Engineer: The target is quinol monooxygenase YgiN from Microbacterium sp. SLBN-154.

Target sequence: MGEIHLAGELECATEEEAQVVRLLLPEHLRLTRAEVGCVSFEVVATDNPRIWSVEERFADQAVFESHQRRVASSEWGRATAGITRRYSVTGLAG

Starting nanobody, numbered sequentially: EVQLVESGGGLVQAGGSLGLSCSASGLISSIFYMGWYRQAPGKQREFVARIYIDGTMMYADTVKGRFTISRDNAKNTVYLQMNSLKPEDTAVYYCSSEDLDGNDYWGQGTLVTVSS

The predicted pose of the binder on its target:
């Protein structure tokens, strides 16, 4: 079991999607950073107003998957489910 | 009971392409992720690709850029498109899923052989 590192981009197709991200991101960041085992969690606007750079680190796979389960049922998760995520991850074992 | 059924395995030459599919039957509204693992003879099973309920797609470094995972939610089916295949990709490919309660499900596996 090792640290999970996820990196990539959240790519909004429309301004409406981007506004949802701007509205809900602060609470999503606060909740995620408060999770036990969240090492770092950064979602940062890029020069393109519809694209955010994403970099996440979690202590292990169990922690990462607990995070994913919380997100799946959260306001952030439901409202942003249709937004394209172009991520890669290292440290997943199974 | 959830059952996972893989298809699409076979023999292909290096540089070629092959598509795998995996269908889940049973209680499907509880799926947290579906994905693929592989095991070559004499080696440990290794992660290949995974798609989570929120659409997040993840790849092992060894396949990133060559393999693409996708899904059809209406059919509870996950696909693995494998391009630029190498002899090192030869393995039994297993479909894997976890439900929201944490139960793991595995298919029986489908053999992919990449000849040089």
């Amino acid at each position: 079991m090792g640290e999970i590192h996820l990196a990539g981009e959240l790519e909004c197709a429309t301004e409406e999607e981007a506004q949802v991200v701007r509205l809900l991101l602060p609470e999503h960041l606060r909740l995620t950073r408060a999770e036990v085992g969240c090492v770092s969690f950064e979602v940062v606007a890029t020069d393109n107003p519809r694209i955010w750079s994403v970099e996440e680190r979690f202590a292990d796979q169990a922690v990462f998957e607990s995070h994913q389960r919380r997100v799946a049922s959260s306001e952030w998760g439901r409202a942003t489910a249709g937004i394209t995520r172009r991520y890669s991850v290292t440290g997943l074992a199974g | 009971e959830v059952q996972l059924v893989e298809s699409g395995g076979g023999l292909v030459q290096a540089g070629g392409s092959l598509g795998l599919s995996c269908s889940a039957s049973g209680l499907i509204s509880s799926i947290f992720y579906m994905g693929w693992y592989r095991q070559a003879p004499g080696k440990q099973r290794e992660f290949v690709a995974r798609i989570y309920i929120d659409g997040t797609m993840m790849y092992a470094d060894t396949v990133k850029g060559r393999f693409t995972i996708s899904r059809d939610n209406a059919k509870n089916t996950v696909y693995l498109q494998m391009n630029s295949l190498k002899p090192e990709d030869t393995a039994v490919y297993y479909c894997s899923s976890e439900d929201l309660d944490g139960n793991d499900y595995w298919g029986q596996g489908t053999l992919v052989t990449v000849s040089s």

Analyst: Every structure and binding effect discussed here is computed, not measured.

Engineer: True or false: giving the binder aspartate in place of Phe32, tyrosine in place of Arg50 and glycine in place of Tyr52 changes binding very little.

Analyst: False; predicted binding deteriorates. The original residues pack against target Phe64, Gln68 and Arg69 and form a salt bridge with Glu65. The mutant finds no reliable pose, so blame cannot be divided.

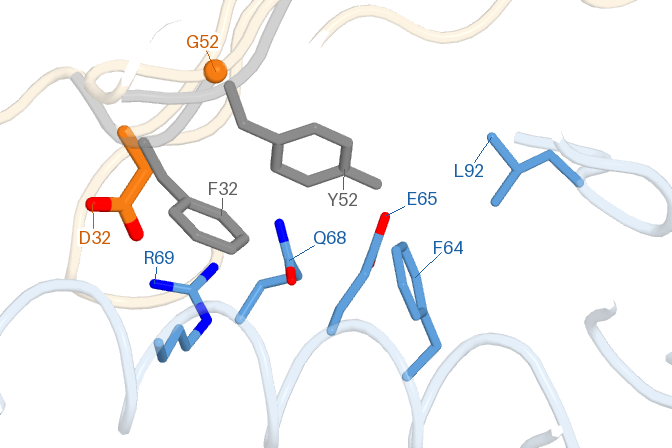
Aspartate 32 and glycine 52 overlaid on the earlier pose near target Phe64 and Arg69, with old side chains gray, new ones orange and target residues blue. The close-ups each come from a single predicted structure, whose polar contacts are dashed; the text goes by what most predictions agree on, which may be fewer bonds.

Engineer: Does isoleucine in place of Thr56 reduce binding?

Analyst: No, it greatly increases predicted binding, making this the incumbent. Threonine lies against target Arg85 and Tyr87; isoleucine meets Leu6 and Tyr87, probably suiting that hydrophobic patch better. The pose shifts, and binder Asp54 gains a hydrogen bond to target Gln68.

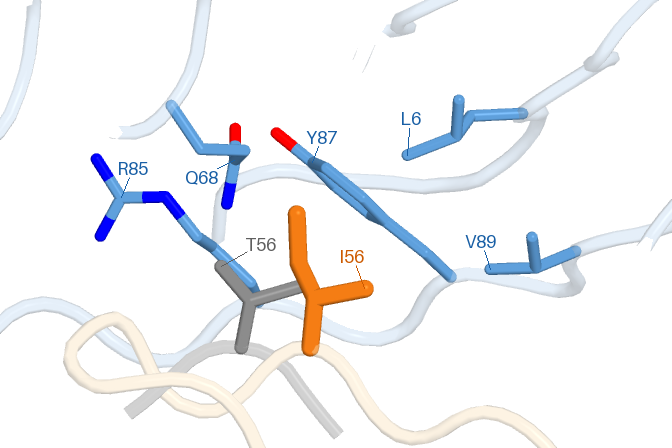
Isoleucine 56 near target Leu6 and Tyr87.

Engineer: Your verdict on glutamate in place of Leu100: help, hindrance or neither?

Analyst: A large predicted hindrance. The backbone hydrogen bond to target Arg69 disappears, and no salt bridge replaces it. The binder shifts, pulling its Tyr52 off target Phe64 and Glu65.

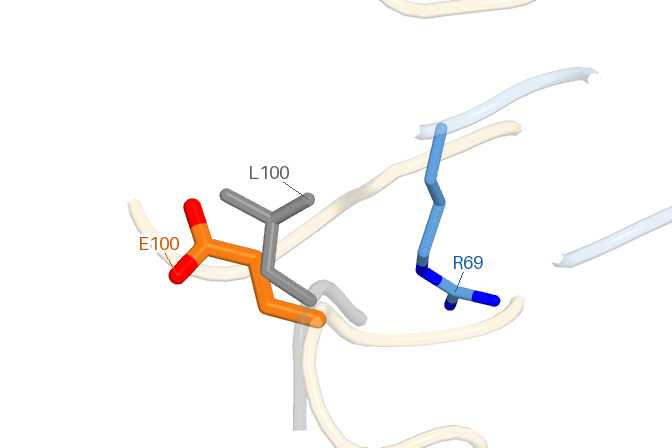
Glutamate 100 near target Arg69, with the old binder overlaid on the new pose.

Engineer: With lysine in place of Tyr52, asparagine in place of Met58 and tyrosine in place of Asp101, is the binder a weaker or stronger partner?

Analyst: Much weaker, the prediction says, with no dependable pose. Binder Tyr52 and Met58 both cover target Phe64, and polar replacements plausibly serve that ring poorly.

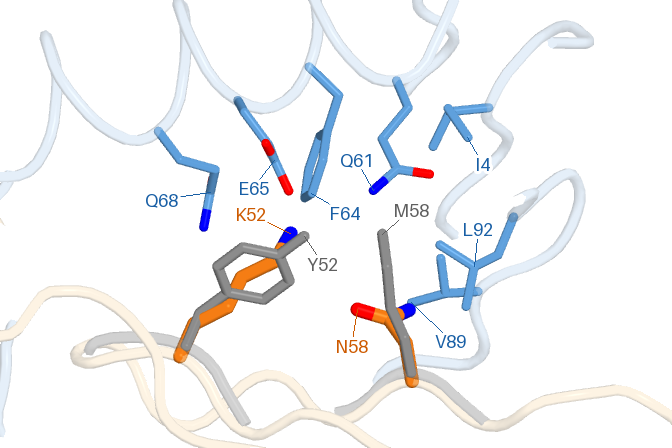
Lysine 52 and asparagine 58 overlaid on the earlier pose near target Phe64 and Val89.

Engineer: Describe binding with asparagine in place of Phe32, histidine in place of Tyr33 and serine in place of Asp54.

Analyst: It is predicted to be weaker than the incumbent's. Serine keeps the hydrogen bond to target Gln68, but where phenylalanine spans target Glu65, Gln68 and Arg69, asparagine reaches only Arg69. That smaller footprint may contribute.

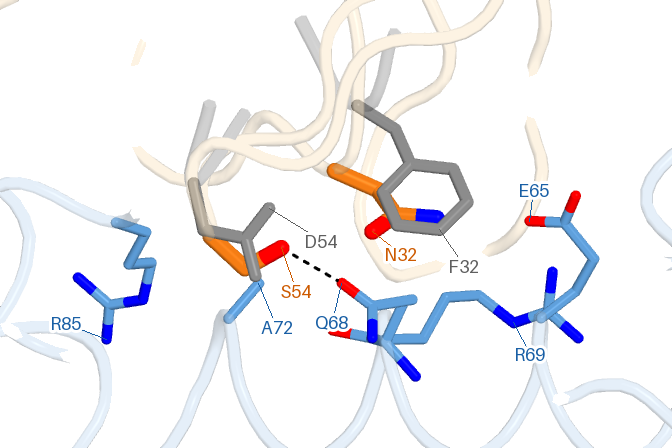
Asparagine 32 and serine 54 near target Gln68 and Arg69.

Engineer: What's the likely effect of valine in place of Met57?

Analyst: Likely a loss in predicted binding. Either residue only grazes target Val89. Binder Lys64 loses its hydrogen bond to that valine's backbone, so the effect may be indirect.

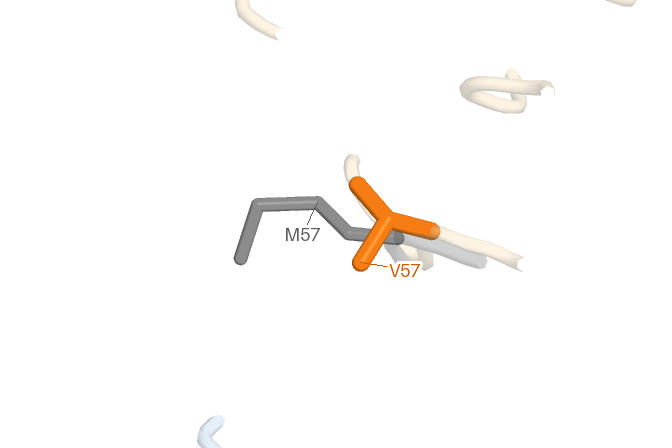
Valine 57, with no target residue close enough to draw.

Engineer: True or false: tyrosine in place of Phe32 changes binding very little.

Analyst: False; computed binding deteriorates. Tyrosine hydrogen-bonds to the backbone of target Gln68 and Arg69, but the pose moves and binder Tyr52 leaves target Phe64 and Glu65. The new bonds apparently cannot repay that loss.

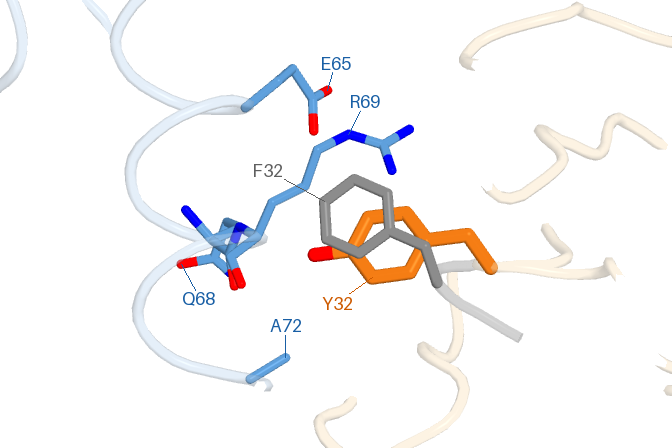
Tyrosine 32 near target Gln68 and Arg69.

Engineer: Do lysine in place of Tyr52, valine in place of Ile53 and threonine in place of Asp54 reduce binding?

Analyst: Yes, sharply in the prediction, and no convincing pose emerges. Losing the tyrosine's packing and hydrogen bond is again a suspect, though not an isolated one.

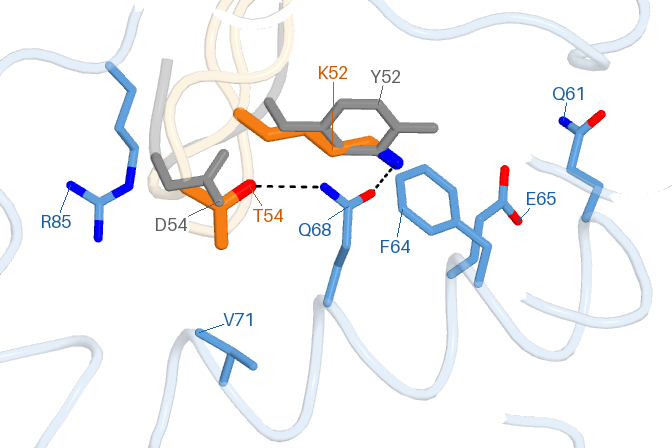
Lysine 52 and threonine 54 near target Phe64, Glu65 and Gln68.

Engineer: How would you judge leucine in place of Phe32 with lysine in place of Tyr33?

Analyst: A predicted help, and the new incumbent. Leucine keeps the packing on target Gln68 and Arg69. Lysine forms a salt bridge with target Glu65, which tyrosine hardly reaches, while binder Arg50 gives up its own bridge there. The new pairing may help, but the mutations come together.

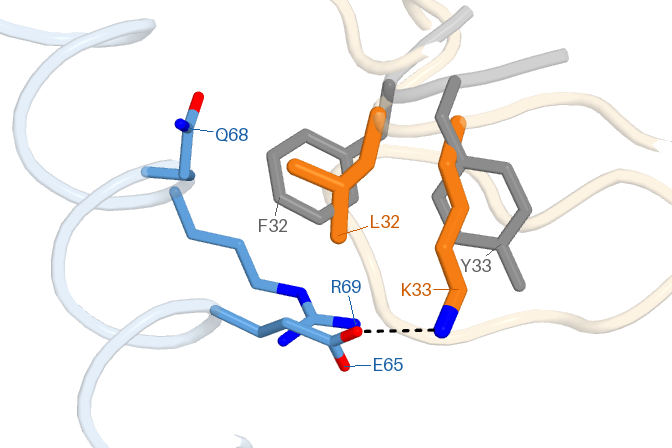
Leucine 32 and lysine 33 near target Glu65, Gln68 and Arg69.

Engineer: Is the mutant with tyrosine in place of Arg50, proline in place of Asp54 and alanine in place of Glu98 weaker or stronger?

Analyst: Far weaker, it appears from the model. Hydrogen bonds to target Gln68 and the Ala93 backbone go, as does the salt bridge to Arg69. New packing on target Val71, Arg85 and Gly94 seemingly cannot compensate.

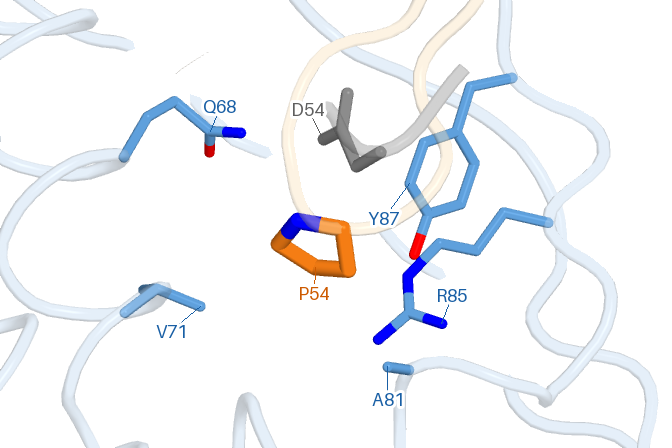
Proline 54 near target Gln68, Val71 and Arg85.

Engineer: Describe binding with phenylalanine in place of both Leu32 and Met58.

Analyst: It is predicted to be about the same, so the incumbent stays. The rings add contact with target Glu65 and Val89, perhaps offset by binder Ile56 leaving target Val89 and binder Leu100 leaving target Arg69.

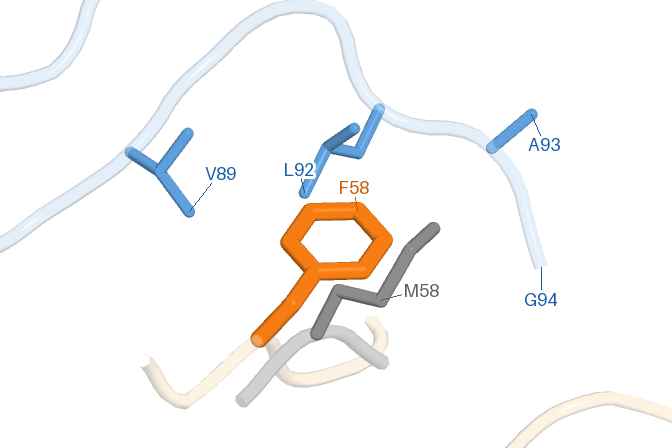
Phenylalanine 58 near target Val89, Leu92 and Ala93.

Engineer: What should we expect from isoleucine in place of Arg50, leucine in place of Ile56 and isoleucine in place of Asp99?

Analyst: Likely a large loss, with no trustworthy pose computed. Binder Ile56 fits against target Leu6, Phe64, Tyr87 and Val89. Leucine's different branching may fit less well, though the other mutations could be responsible.

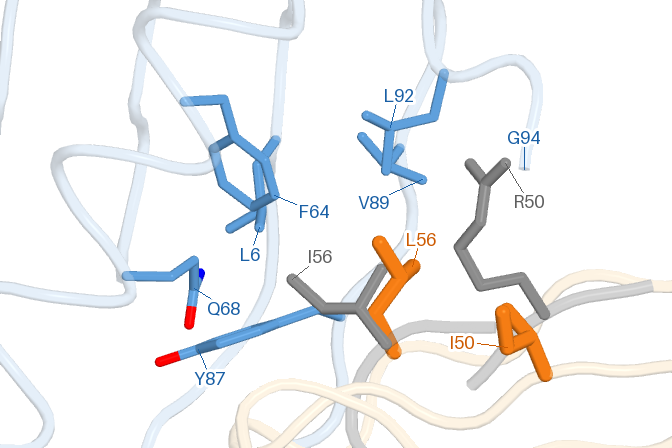
Leucine 56 and isoleucine 50 near target Leu6, Phe64 and Gly94.

Engineer: True or false: phenylalanine in place of Leu32, threonine in place of Asp54 and glutamate in place of Leu100 change binding very little.

Analyst: False; predicted binding improves, and all three enter the incumbent. Threonine keeps the hydrogen bond to target Gln68 and adds packing there and on Val71 and Ala72, plausibly through its methyl group. Phenylalanine regains target Glu65. Glutamate only brushes target Arg69 and hurt on its own earlier, so it may simply be tolerated here.

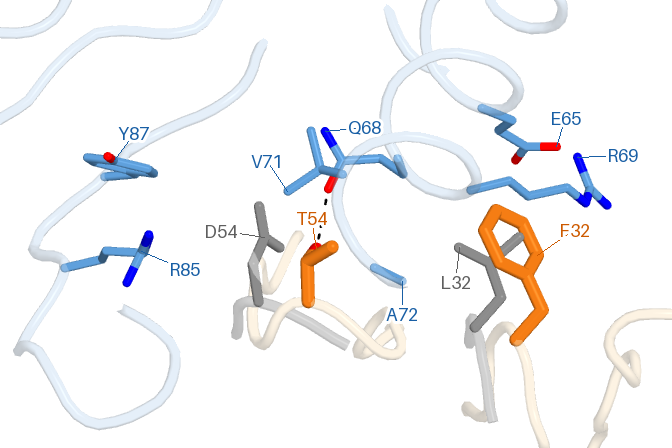
Phenylalanine 32 and threonine 54 near target Gln68, Val71 and Ala72.

Engineer: Do arginine in place of Tyr52 and alanine in place of Ile56 reduce binding?

Analyst: Yes, predicted binding falls steeply, leaving no reliable pose. Both original side chains rest on target Phe64, and neither replacement seems suited to covering it.

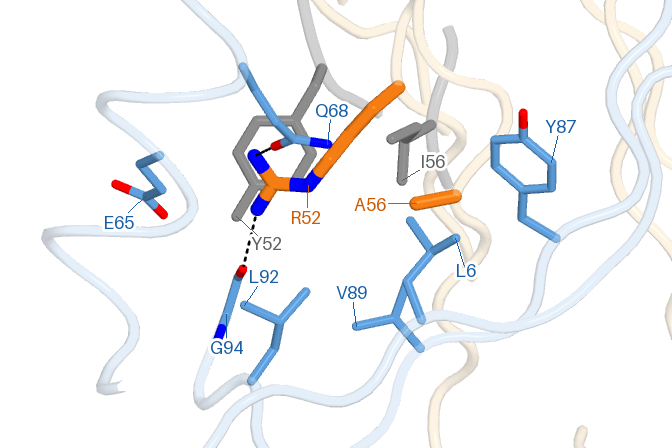
Arginine 52 and alanine 56 near target Leu6 and Glu65.

Engineer: Your verdict on threonine in place of Tyr52, leucine in place of Ile53 and glutamate in place of Met58?

Analyst: A major predicted hindrance, again without a credible pose. The mutant removes the ring from target Phe64 and swaps the greasy partner of target Leu92 for a charge; either could be costly.

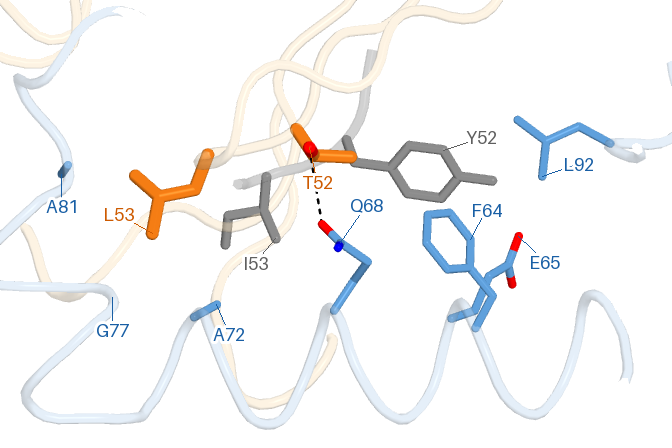
Threonine 52 and leucine 53 near target Phe64 and Ala72.

Engineer: Weaker or stronger with phenylalanine in place of Ser29, asparagine in place of Arg50 and phenylalanine in place of Met58?

Analyst: Stronger, the model suggests, and it becomes the incumbent. Binder Phe58 extends the packing from target Leu92 to Ala93. Position 29 makes no lasting contact and position 50 only glancing ones, before and after, so the contacts explain little else.

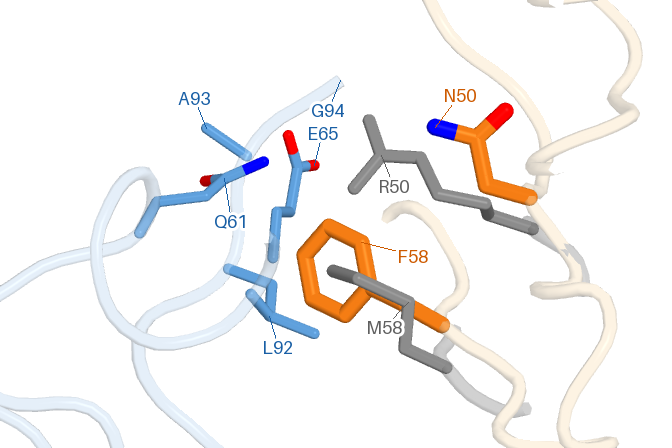
Phenylalanine 58 and asparagine 50 near target Leu92, Ala93 and Gly94.

Engineer: Describe binding with tyrosine in place of Met57 and methionine in place of Phe58.

Analyst: It is computed to be much weaker. Methionine keeps target Leu92 but loses Ala93, while tyrosine only skims target Tyr87 and Val89. These small changes hardly explain so large a drop.

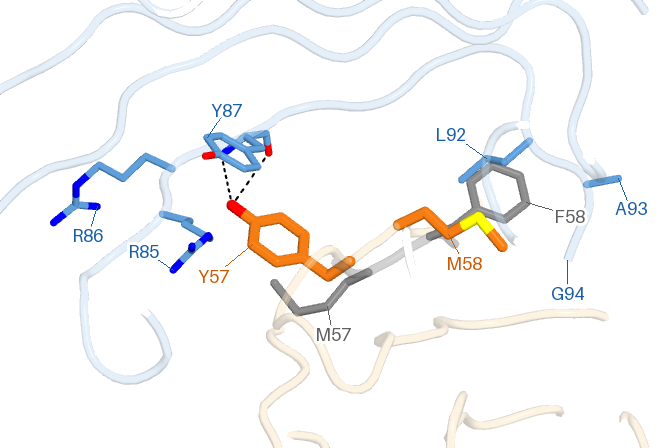
Tyrosine 57 and methionine 58 near target Tyr87, Leu92 and Ala93.

Engineer: What's the likely effect of arginine in place of Phe32, valine in place of Tyr52 and threonine in place of Ile56?

Analyst: Likely a heavy loss, with no settled pose predicted. Three packing side chains go at once, and the arginine may also repel target Arg69.

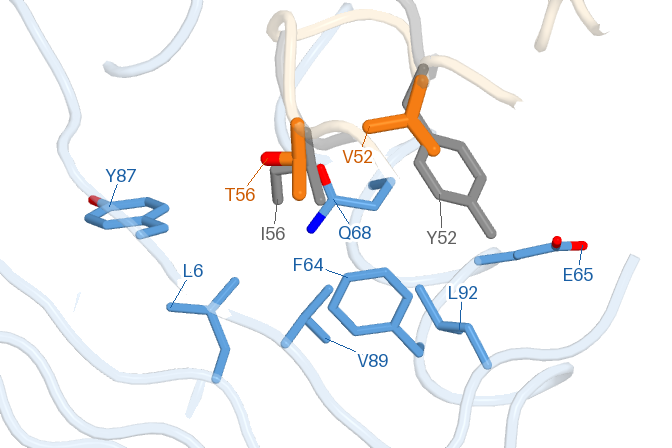
Threonine 56 and valine 52 overlaid on the earlier pose near target Leu6 and Phe64.

Engineer: True or false: aspartate in place of Thr54, threonine in place of Ile56 and methionine in place of Phe58 change binding very little.

Analyst: False; predicted binding deteriorates greatly. The pose shifts, and aspartate gains a salt bridge to target Arg85 but loses the packing on Val71 and Ala72. Threonine hardly reaches target Leu6 and Phe64, and methionine leaves Ala93. Lost packing probably outweighs the bridge.

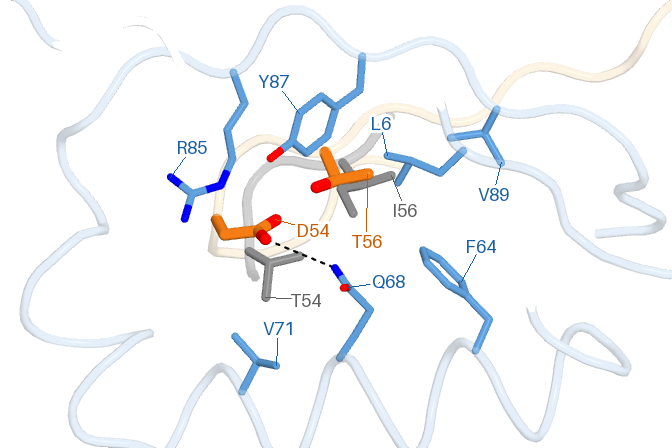
Aspartate 54 and threonine 56 near target Leu6, Phe64 and Arg85.

Engineer: Which design is best overall, and what does this target want?

Analyst: The incumbent carrying Phe29, Lys33, Asn50, Thr54, Ile56, Phe58 and Glu100, predicted to bind far better than the start: EVQLVESGGGLVQAGGSLGLSCSASGLIFSIFKMGWYRQAPGKQREFVANIYITGIMFYADTVKGRFTISRDNAKNTVYLQMNSLKPEDTAVYYCSSEDEDGNDYWGQGTLVTVSS

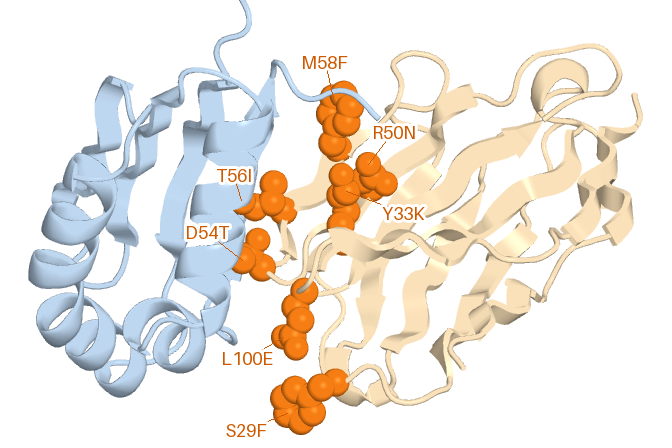
The final complex, target pale blue and binder pale orange, with side chains that differ from the start as orange spheres.

Analyst: The predictions favor hydrophobic cover for target Leu6 and Phe64. Binder Ile56 provides it, and is the only gain traced to a single mutation. Binder Tyr52 packs on target Phe64 and hydrogen-bonds to Glu65; every mutant replacing it lacks a reliable pose, though each has other mutations too.

Along the target's helix, they favor phenylalanine or leucine at binder position 32 against Gln68 and Arg69, lysine at 33 for Glu65, and threonine at 54 for Gln68, Val71 and Ala72. Binder Glu98 and the backbone at 99 and 100 hold target Arg69, while binder Phe58, Tyr37 and Phe47 meet the target's tail from Leu92 to Gly94. Support for most of these comes from contacts or combined mutations.

They disfavor polar residues at binder position 32, small or polar ones at 56, replacing Met57, and new hydrogen bonds or salt bridges that come at the expense of existing packing.